A minibinder against a MerR family transcriptional regulator

The target was a MerR family transcriptional regulator from Actinomycetes, possibly a single domain of it, with this sequence: MTRYVLARQAPVPLLTVAQFAAATGLNPHEVTRLVALGLLDAVAGSAGPVLPATQRARAARITRLRAGLGLNYTALGVVLDLLERIEQLQAALRAERSDRNGQWR

The starting design was a helical minibinder of 71 residues: SERRRQARRLARALAEFYPPVEEASGEPGEEEFREYLERLVDAQFSDADDEERRELRREFREFLDELIRNQ

The predicted pose of the binder on its target:
């Protein structure tokens, strides 16, 4: 279990904007806009920005939230931040609970 | 109203992501969560006047609290 950081650091497929758009059903202009707005994370690649394949789940969430709720981009950013904070709190609580439950006690 | 309906749909969707049970409605993160909800209402309904937004914030939080409590 101590390998979770190493597994997170293992090579994650990096997708070009075109590849990411194809994999998520977005058009490339939408991907570029979402990166520019900070709603998707991209890193500098040798031939331009690339997105970790793990960002596909975030793109799907953005698509669901926009289609289902009619959020403007500012509100969408707030929702995404909120969900990330919830996940952080969940992870912290599960880690504390696992440490207690995993001990010999 | 359409804004109220949209706020209820938003609360329902967020309740699906909010972890039930194990997280408990305790002290950790509750105040931060409320601050995010207020920011969300302010962002989504920025074209409403201040009084309407205050009412929407109150209704949104009450509805969301009921949804989470009943999950």
């Amino acid at each position: 279990m101590t390998r979770y950081v190493l597994a997170r650091q293992a090579p994650v497929p990096l997708l070009t904007v075109a590849q990411f758009a194809a994999a998520t059903g977005l058009n490339p202009h939408e991907v570029t806009r979402l990166v520019a707005l900070g709603l998707l994370d991209a890193v500098a690649g040798s031939a331009g920005p690339v997105l970790p394949a793990t960002q596909r789940a975030r793109a799907a969430r953005i698509t669901r939230l926009r289609a289902g709720l009619g959020l403007n981009y500012t509100a969408l950013g707030v929702v995404l931040d909120l969900l990330e904070r919830i996940e952080q709190l969940q992870a912290a609580l599960r880690a504390e609970r696992s440490d207690r439950n995993g001990q010999w006690r | 109203s359409e804004r109220r309906r949209q706020a209820r749909r938003l609360a329902r969707a967020l309740a699906e992501f909010y972890p039930p049970v194990e997280e408990a409605s305790g002290e950790p993160g509750e105040e931060e969560f409320r601050e995010y909800l207020e920011r969300l209402v302010d962002a989504q309904f920025s074209d409403a006047d201040d009084e309407e937004r205050r009412e929407l914030r109150r209704e949104f939080r009450e509805f969301l609290d009921e949804l989470i409590r009943n999950q």

The site ran from Gly68 to Arg97 of the target, where a short loop of Gly70, Leu71 and Asn72 led into a long helix. That helix presented nonpolar residues such as Val79, Leu82 and Ile86 alongside charged ones such as Asp81, Arg85 and Arg97. All structures and binding outcomes described here were computed, and none was measured. Each step made one change to the parent sequence, meaning the best design up to that point, and was compared with it. The starting design had no reliably predicted position on the target.

Step 1. Tyr36Leu, in the binder's second helix, left predicted affinity about the same. The leucine was modelled against the target's Leu82, a natural pairing of two nonpolar side chains. With no trustworthy pose for the parent, there were no tyrosine contacts to compare it with. Tyr36 stayed.

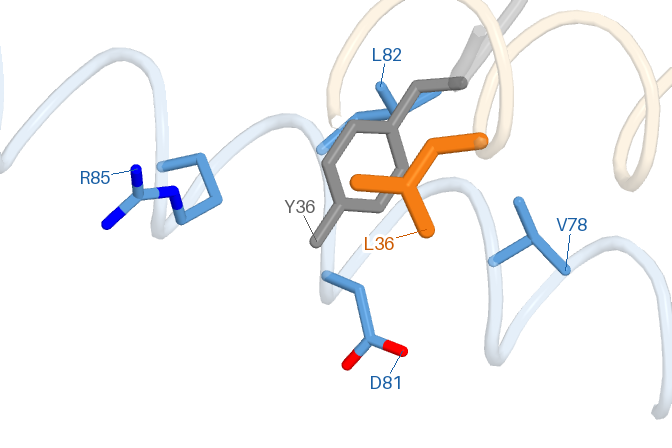
Tyr36Leu near the target's Val78, Asp81, Leu82 and Arg85, with the old side chain in gray, the new one in orange and target residues in blue. These views use one predicted model apiece and draw its polar contacts as dashes; the description keeps to bonds found in a majority of the models.

Step 2. Computed binding was essentially unchanged by Glu32Thr, also in the second helix. The change replaced a long acidic side chain with a short neutral one, but neither version could be placed confidently on the target. The tie therefore said little about what this position needed, and Glu32 was retained.

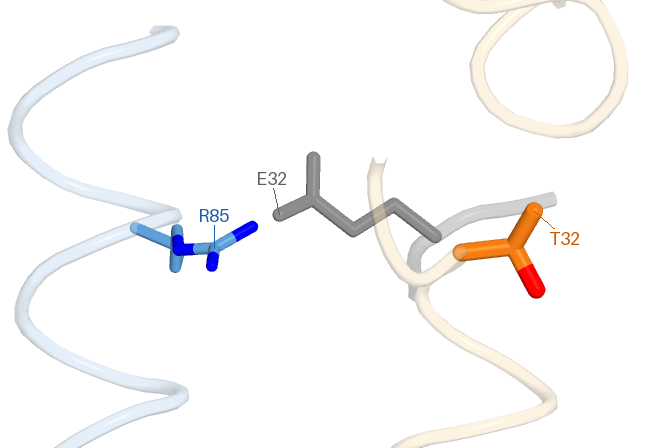
Glu32Thr shown with the target's Arg85.

Step 3. Gln6His, near the beginning of the binder's first helix, ranked higher. Where the parent had lacked a dependable pose, the histidine now formed a hydrogen bond to the backbone of the target's Leu69 and rested against Gly70. Glycine leaves the main chain exposed, so a flat ring able to hydrogen bond plausibly suited this spot and helped settle the binder. The His6 design became the parent sequence.

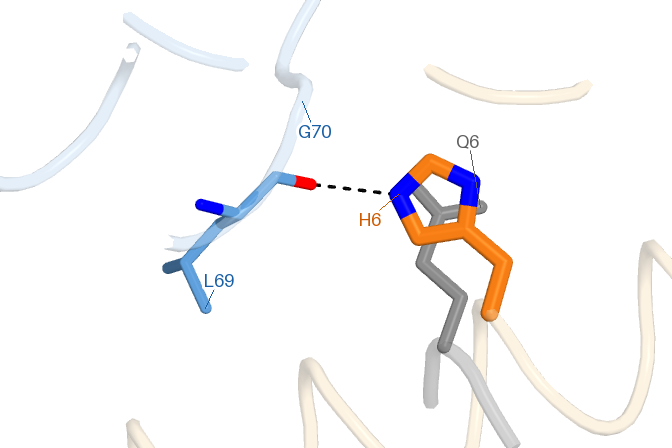
Gln6His beside the target's Leu69 and Gly70.

Step 4. With Ala43Tyr, in the second helix, predicted affinity was lower. The alanine had sat against the target's Thr74 and Ala75 while its backbone hydrogen bonded to Asn72. The tyrosine variant had no reliable pose. A backbone hydrogen bond requires the two chains to approach closely, and a large ring probably left too little room for that. The change was dropped.

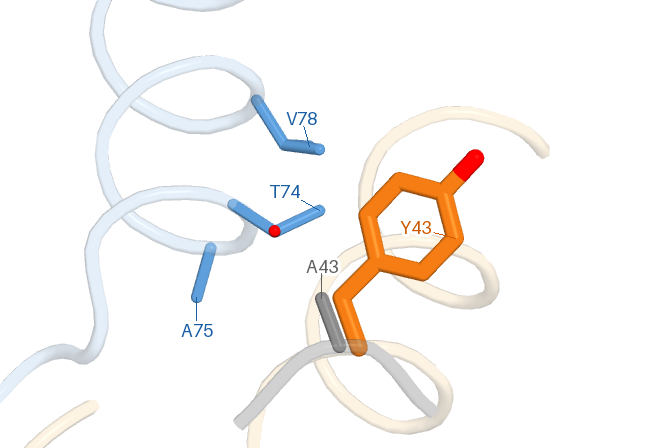
Ala43Tyr with the target's Thr74, Ala75 and Val78.

Step 5. Tyr36Trp sent computed binding sharply down. In the current parent, the tyrosine lay against the target's Asp81 and Leu82, whereas with tryptophan the binder could no longer be placed with confidence. Both residues are aromatic, but the wider double ring may not have fitted between the helices. Tyr36 was kept.

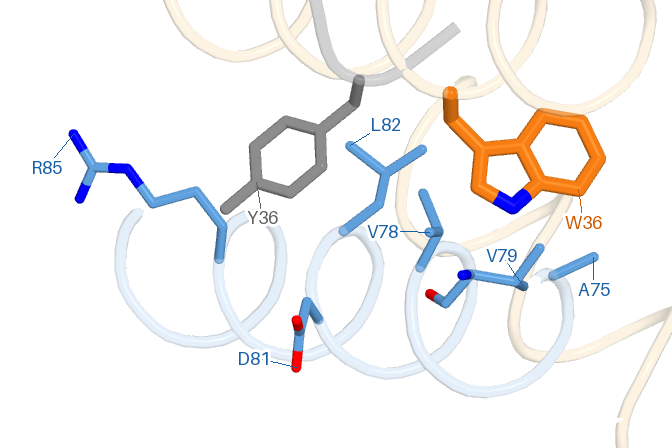
Tyr36Trp laid onto the earlier design's pose, near the target's Val78, Asp81, Leu82 and Arg85.

Step 6. The variant carrying Phe17Leu, in the first helix, ranked far lower. The phenylalanine had packed against the target's Leu83, and no dependable pose remained after the change. Leucine is also hydrophobic, so the loss suggested that the reach and broad face of the ring mattered as well. The parent sequence was unchanged.

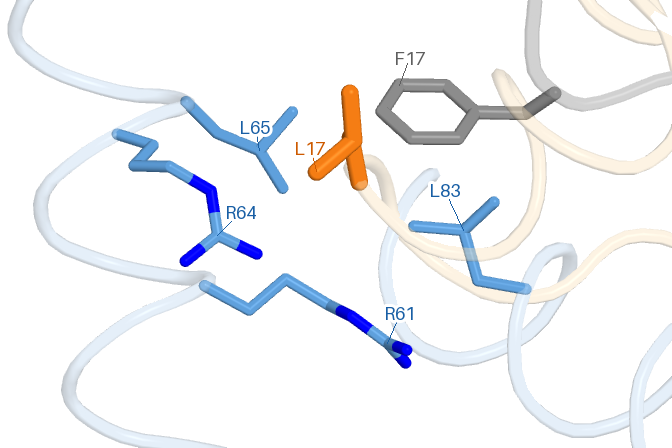
Phe17Leu laid onto the earlier design's pose, with the target's Arg61, Arg64, Leu65 and Leu83.

Step 7. Glu23Asp, toward the end of the first helix, made no real difference to predicted affinity. The glutamate had only grazed the target's Leu93, and the aspartate brushed both Leu93 and Arg97. The negative charge was preserved and the contacts were marginal either way, which probably explained the tolerance for a shorter side chain. Glu23 remained.

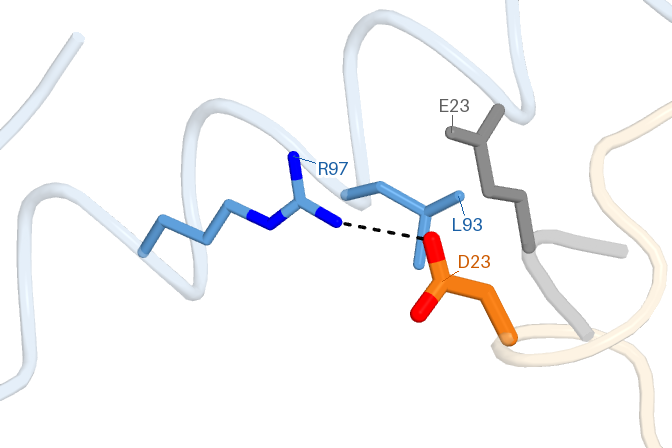
Glu23Asp near the target's Leu93 and Arg97.

Step 8. Glu32Ala was expected to reduce affinity. The glutamate had lain against the target's Arg85 and formed a salt bridge with it, while the alanine made no lasting contact with the target. Losing both the charge pair and the packing was the likely cost. Threonine had been tolerated here in step 2, but that parent had no settled pose in which a salt bridge could be seen. The change was not kept.

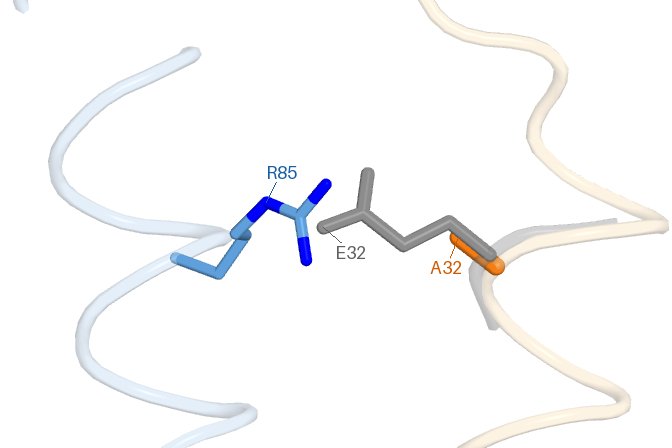
Glu32Ala opposite the target's Arg85.

Step 9. Predicted affinity was much lower with Glu32Arg. The salt bridge to the target's Arg85 was no longer possible, and the variant had no confident placement. Alanine had only removed a negative charge, while arginine put a positive one opposite another, so repulsion may have added to the penalty. The glutamate was retained.

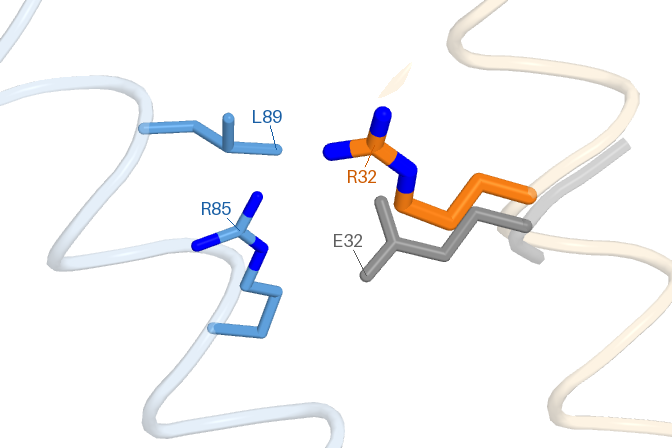
Glu32Arg with the target's Arg85 and Leu89.

Step 10. Computed binding went up with Gly29Ala, at the beginning of the second helix. Neither residue touched the target consistently. Elsewhere, the binder's Phe17 gained a contact with the target's Ile86, and the binder's Pro19 lost its contact with the same residue. Alanine favors a helix more than glycine does, so it may have steadied the binder and shifted its seating, although the contacts alone did not establish a cause. Ala29 joined His6 in the parent sequence.

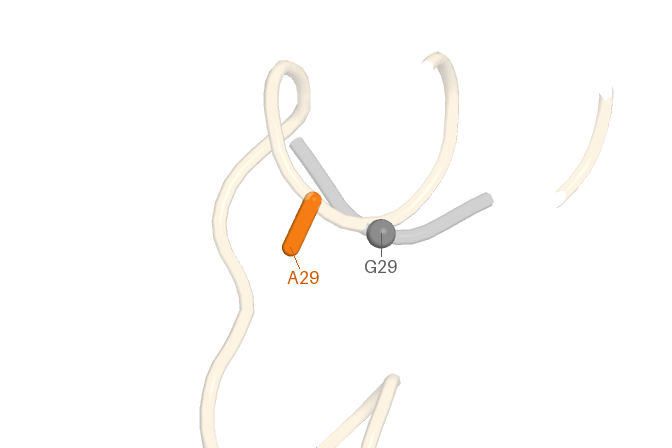
Gly29Ala, with no target residue close enough to be drawn.

Step 11. Gln44Asn, late in the second helix, ranked much lower. The glutamine had hydrogen bonded to the backbone of the target's Gly70 and Asn72 and packed against Leu71 and Ala75. With asparagine, the pose became uncertain. Asparagine carries the same amide on a side chain one carbon shorter, which probably left it unable to reach the loop at the proper angle. Gln44 stayed.

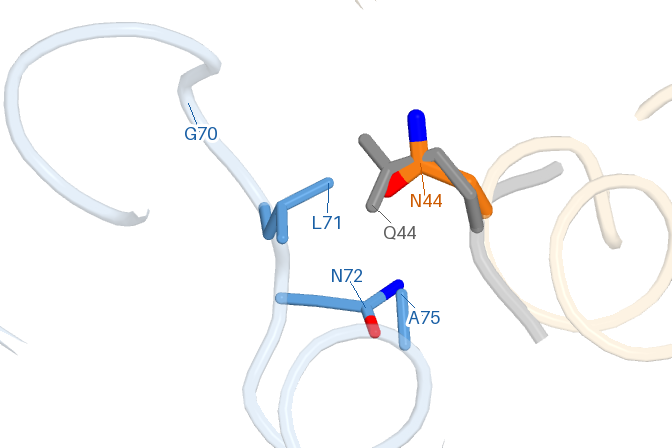
Gln44Asn beside the target's Gly70, Leu71, Asn72 and Ala75.

Step 12. Tyr36Thr lowered predicted affinity. In this parent the tyrosine spanned the target's Asp81, Leu82 and Arg85, but threonine reached only Leu82. The small branched side chain apparently covered too little of the target helix. Leucine had also touched only Leu82 in step 1, but its tie was with a design that had no established interface. The change was discarded.

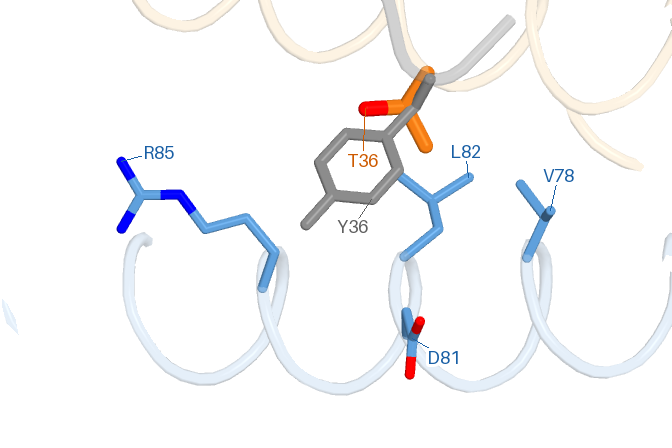
Tyr36Thr near the target's Val78, Asp81, Leu82 and Arg85.

Step 13. The Tyr36His variant ranked below the parent. Histidine preserved the packing against the target's Asp81 and Leu82 but lost the contact with Arg85. Its smaller, more polar ring may have covered this surface less well. Taken with tryptophan and threonine, the result suggested that the established interface had a space of about tyrosine's size, and Tyr36 was kept.

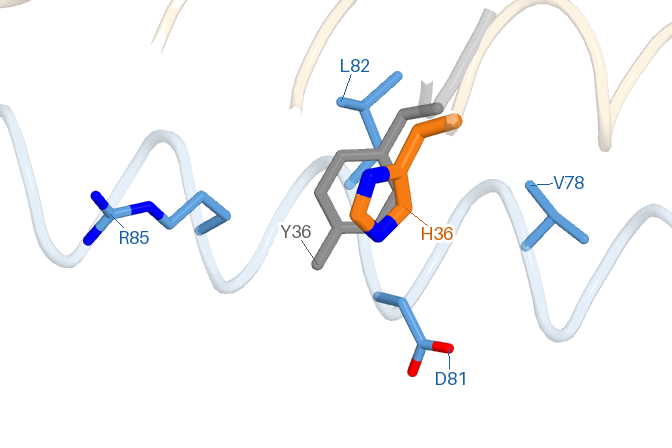
Tyr36His with the target's Val78, Asp81, Leu82 and Arg85.

Step 14. Leu64Phe, in the binder's third helix, ranked about level with the parent. Neither side chain had a persistent contact with the target. The binder's Pro20 lost its packing against the target's Gln90, with no evident cost. Position 64 lay away from the interface and seemed able to accept a larger nonpolar residue, but the change was not carried forward.

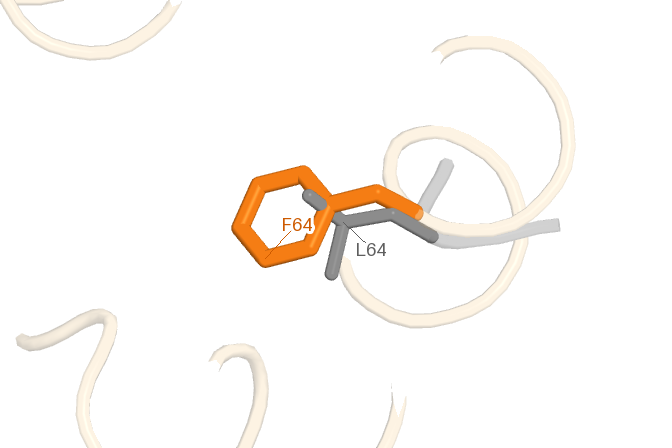
Leu64Phe, with no target residue near enough to appear.

Step 15. Phe17Gly was expected to reduce affinity greatly. The ring had been lying against the target's Leu83 and Ile86, and the glycine variant had no reliable pose. Glycine removes the whole side chain and also tends to loosen a helix. Since leucine had also fared badly here, the missing ring was the simplest shared explanation. Phe17 was retained.

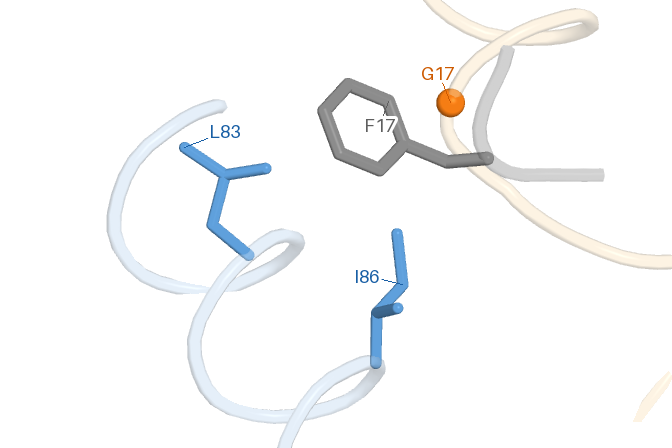
Phe17Gly opposite the target's Leu83 and Ile86.

Step 16. For Leu14Met, in the first helix, predicted affinity was higher. The leucine had made only glancing contact with the target's Leu82, whereas methionine packed against Val79. Its longer, unbranched and flexible side chain could plausibly reach a nonpolar surface that leucine could not. Met14 entered the parent sequence alongside His6 and Ala29.

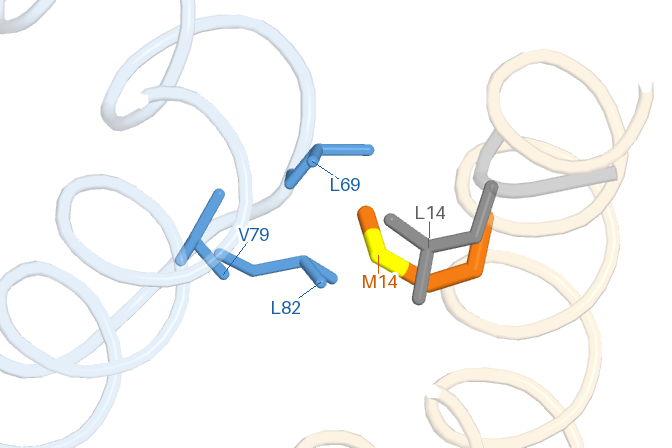
Leu14Met among the target's Leu69, Val79 and Leu82.

Step 17. Computed binding held steady with Pro20Leu, in the first helix. Proline and leucine both packed against the target's Ile86 and Gln90, although the binder's Met14 lost its contact with Val79 in the variant. Either nonpolar side chain seemed adequate, and any benefit from leucine may have been offset by that loss. Pro20 stayed.

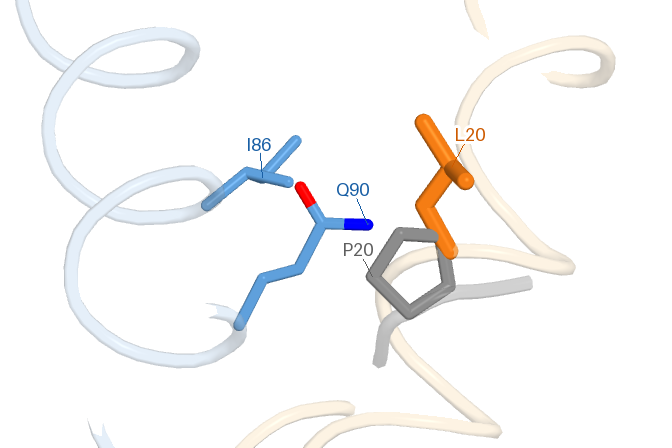
Pro20Leu against the target's Ile86 and Gln90.

Step 18. Leu40Tyr, in the second helix, ranked far below the parent. The leucine had nestled against the target's Ala75 and Val79, and the tyrosine variant could not be positioned with confidence. A longer, rigid ring with a polar hydroxyl was probably a poor match for this close, nonpolar contact. The change was rejected.

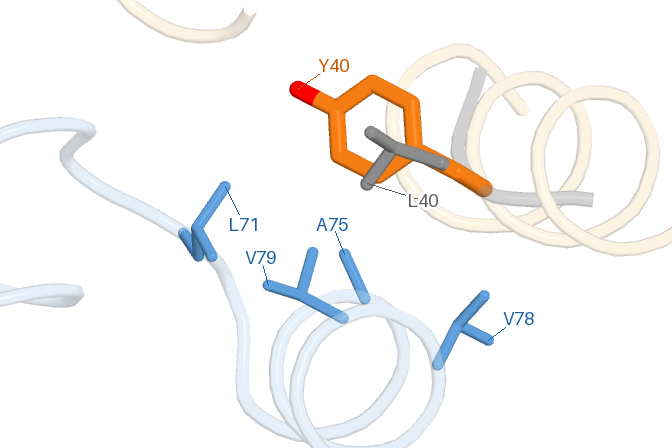
Leu40Tyr near the target's Leu71, Ala75, Val78 and Val79.

Step 19. Glu32Ala, now made in the parent containing Ala29 and Met14, brought computed binding down steeply. The glutamate had again provided packing and a salt bridge to the target's Arg85, and this time the alanine variant had no dependable pose. The direction matched step 8 and supported the value of the charge pair, though the contacts did not explain why the penalty was larger. Glu32 was kept.

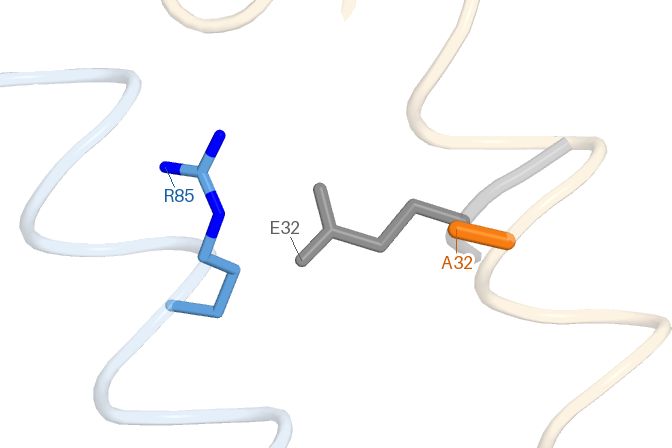
Glu32Ala laid onto the earlier design's pose, with the target's Arg85.

The best design overall was the one from step 16, carrying Gln6His, Leu14Met and Gly29Ala. It ranked far higher than the starting design and had a confidently predicted interface. Its sequence was: SERRRHARRLARAMAEFYPPVEEASGEPAEEEFREYLERLVDAQFSDADDEERRELRREFREFLDELIRNQ

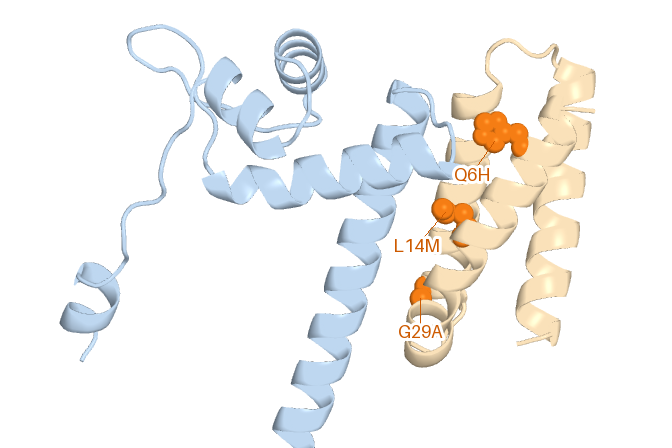
The whole final complex, with the target in pale blue, the binder in pale orange and the side chains that differ from the start as orange spheres.

The predictions favored a binder that laid two helices along the target's long helix and gripped the backbone in and beside the adjoining loop. That grip came from the binder's His6, bonded to the target's Leu69, and from Gln44, long enough to reach the target's Gly70 and Asn72. A small residue at binder position 43 appeared to permit a further backbone hydrogen bond to Asn72.

Along the target helix, the predictions favored nonpolar side chains of well-matched size: methionine at binder position 14 for Val79, phenylalanine at 17 for Leu83 and Ile86, leucine at 40 for Ala75 and Val79, and tyrosine at 36 across Asp81, Leu82 and Arg85. They also favored glutamate at 32 to pair with the target's Arg85, and alanine over glycine at 29, outside the interface. The binder's Leu10, Ala13, Ala24, Phe33 and Arg39 added packing but were never varied. The binder's Glu23 formed a salt bridge with the target's Arg97 in the final model, though aspartate had done about as well earlier, and positions 20 and 64 each tolerated the one alternative tried.

Once the binder had a settled pose, the predictions disfavored added bulk at binder positions 36, 40 and 43, smaller side chains at 17, 36 and 44, and removal or reversal of the negative charge facing the target's Arg85.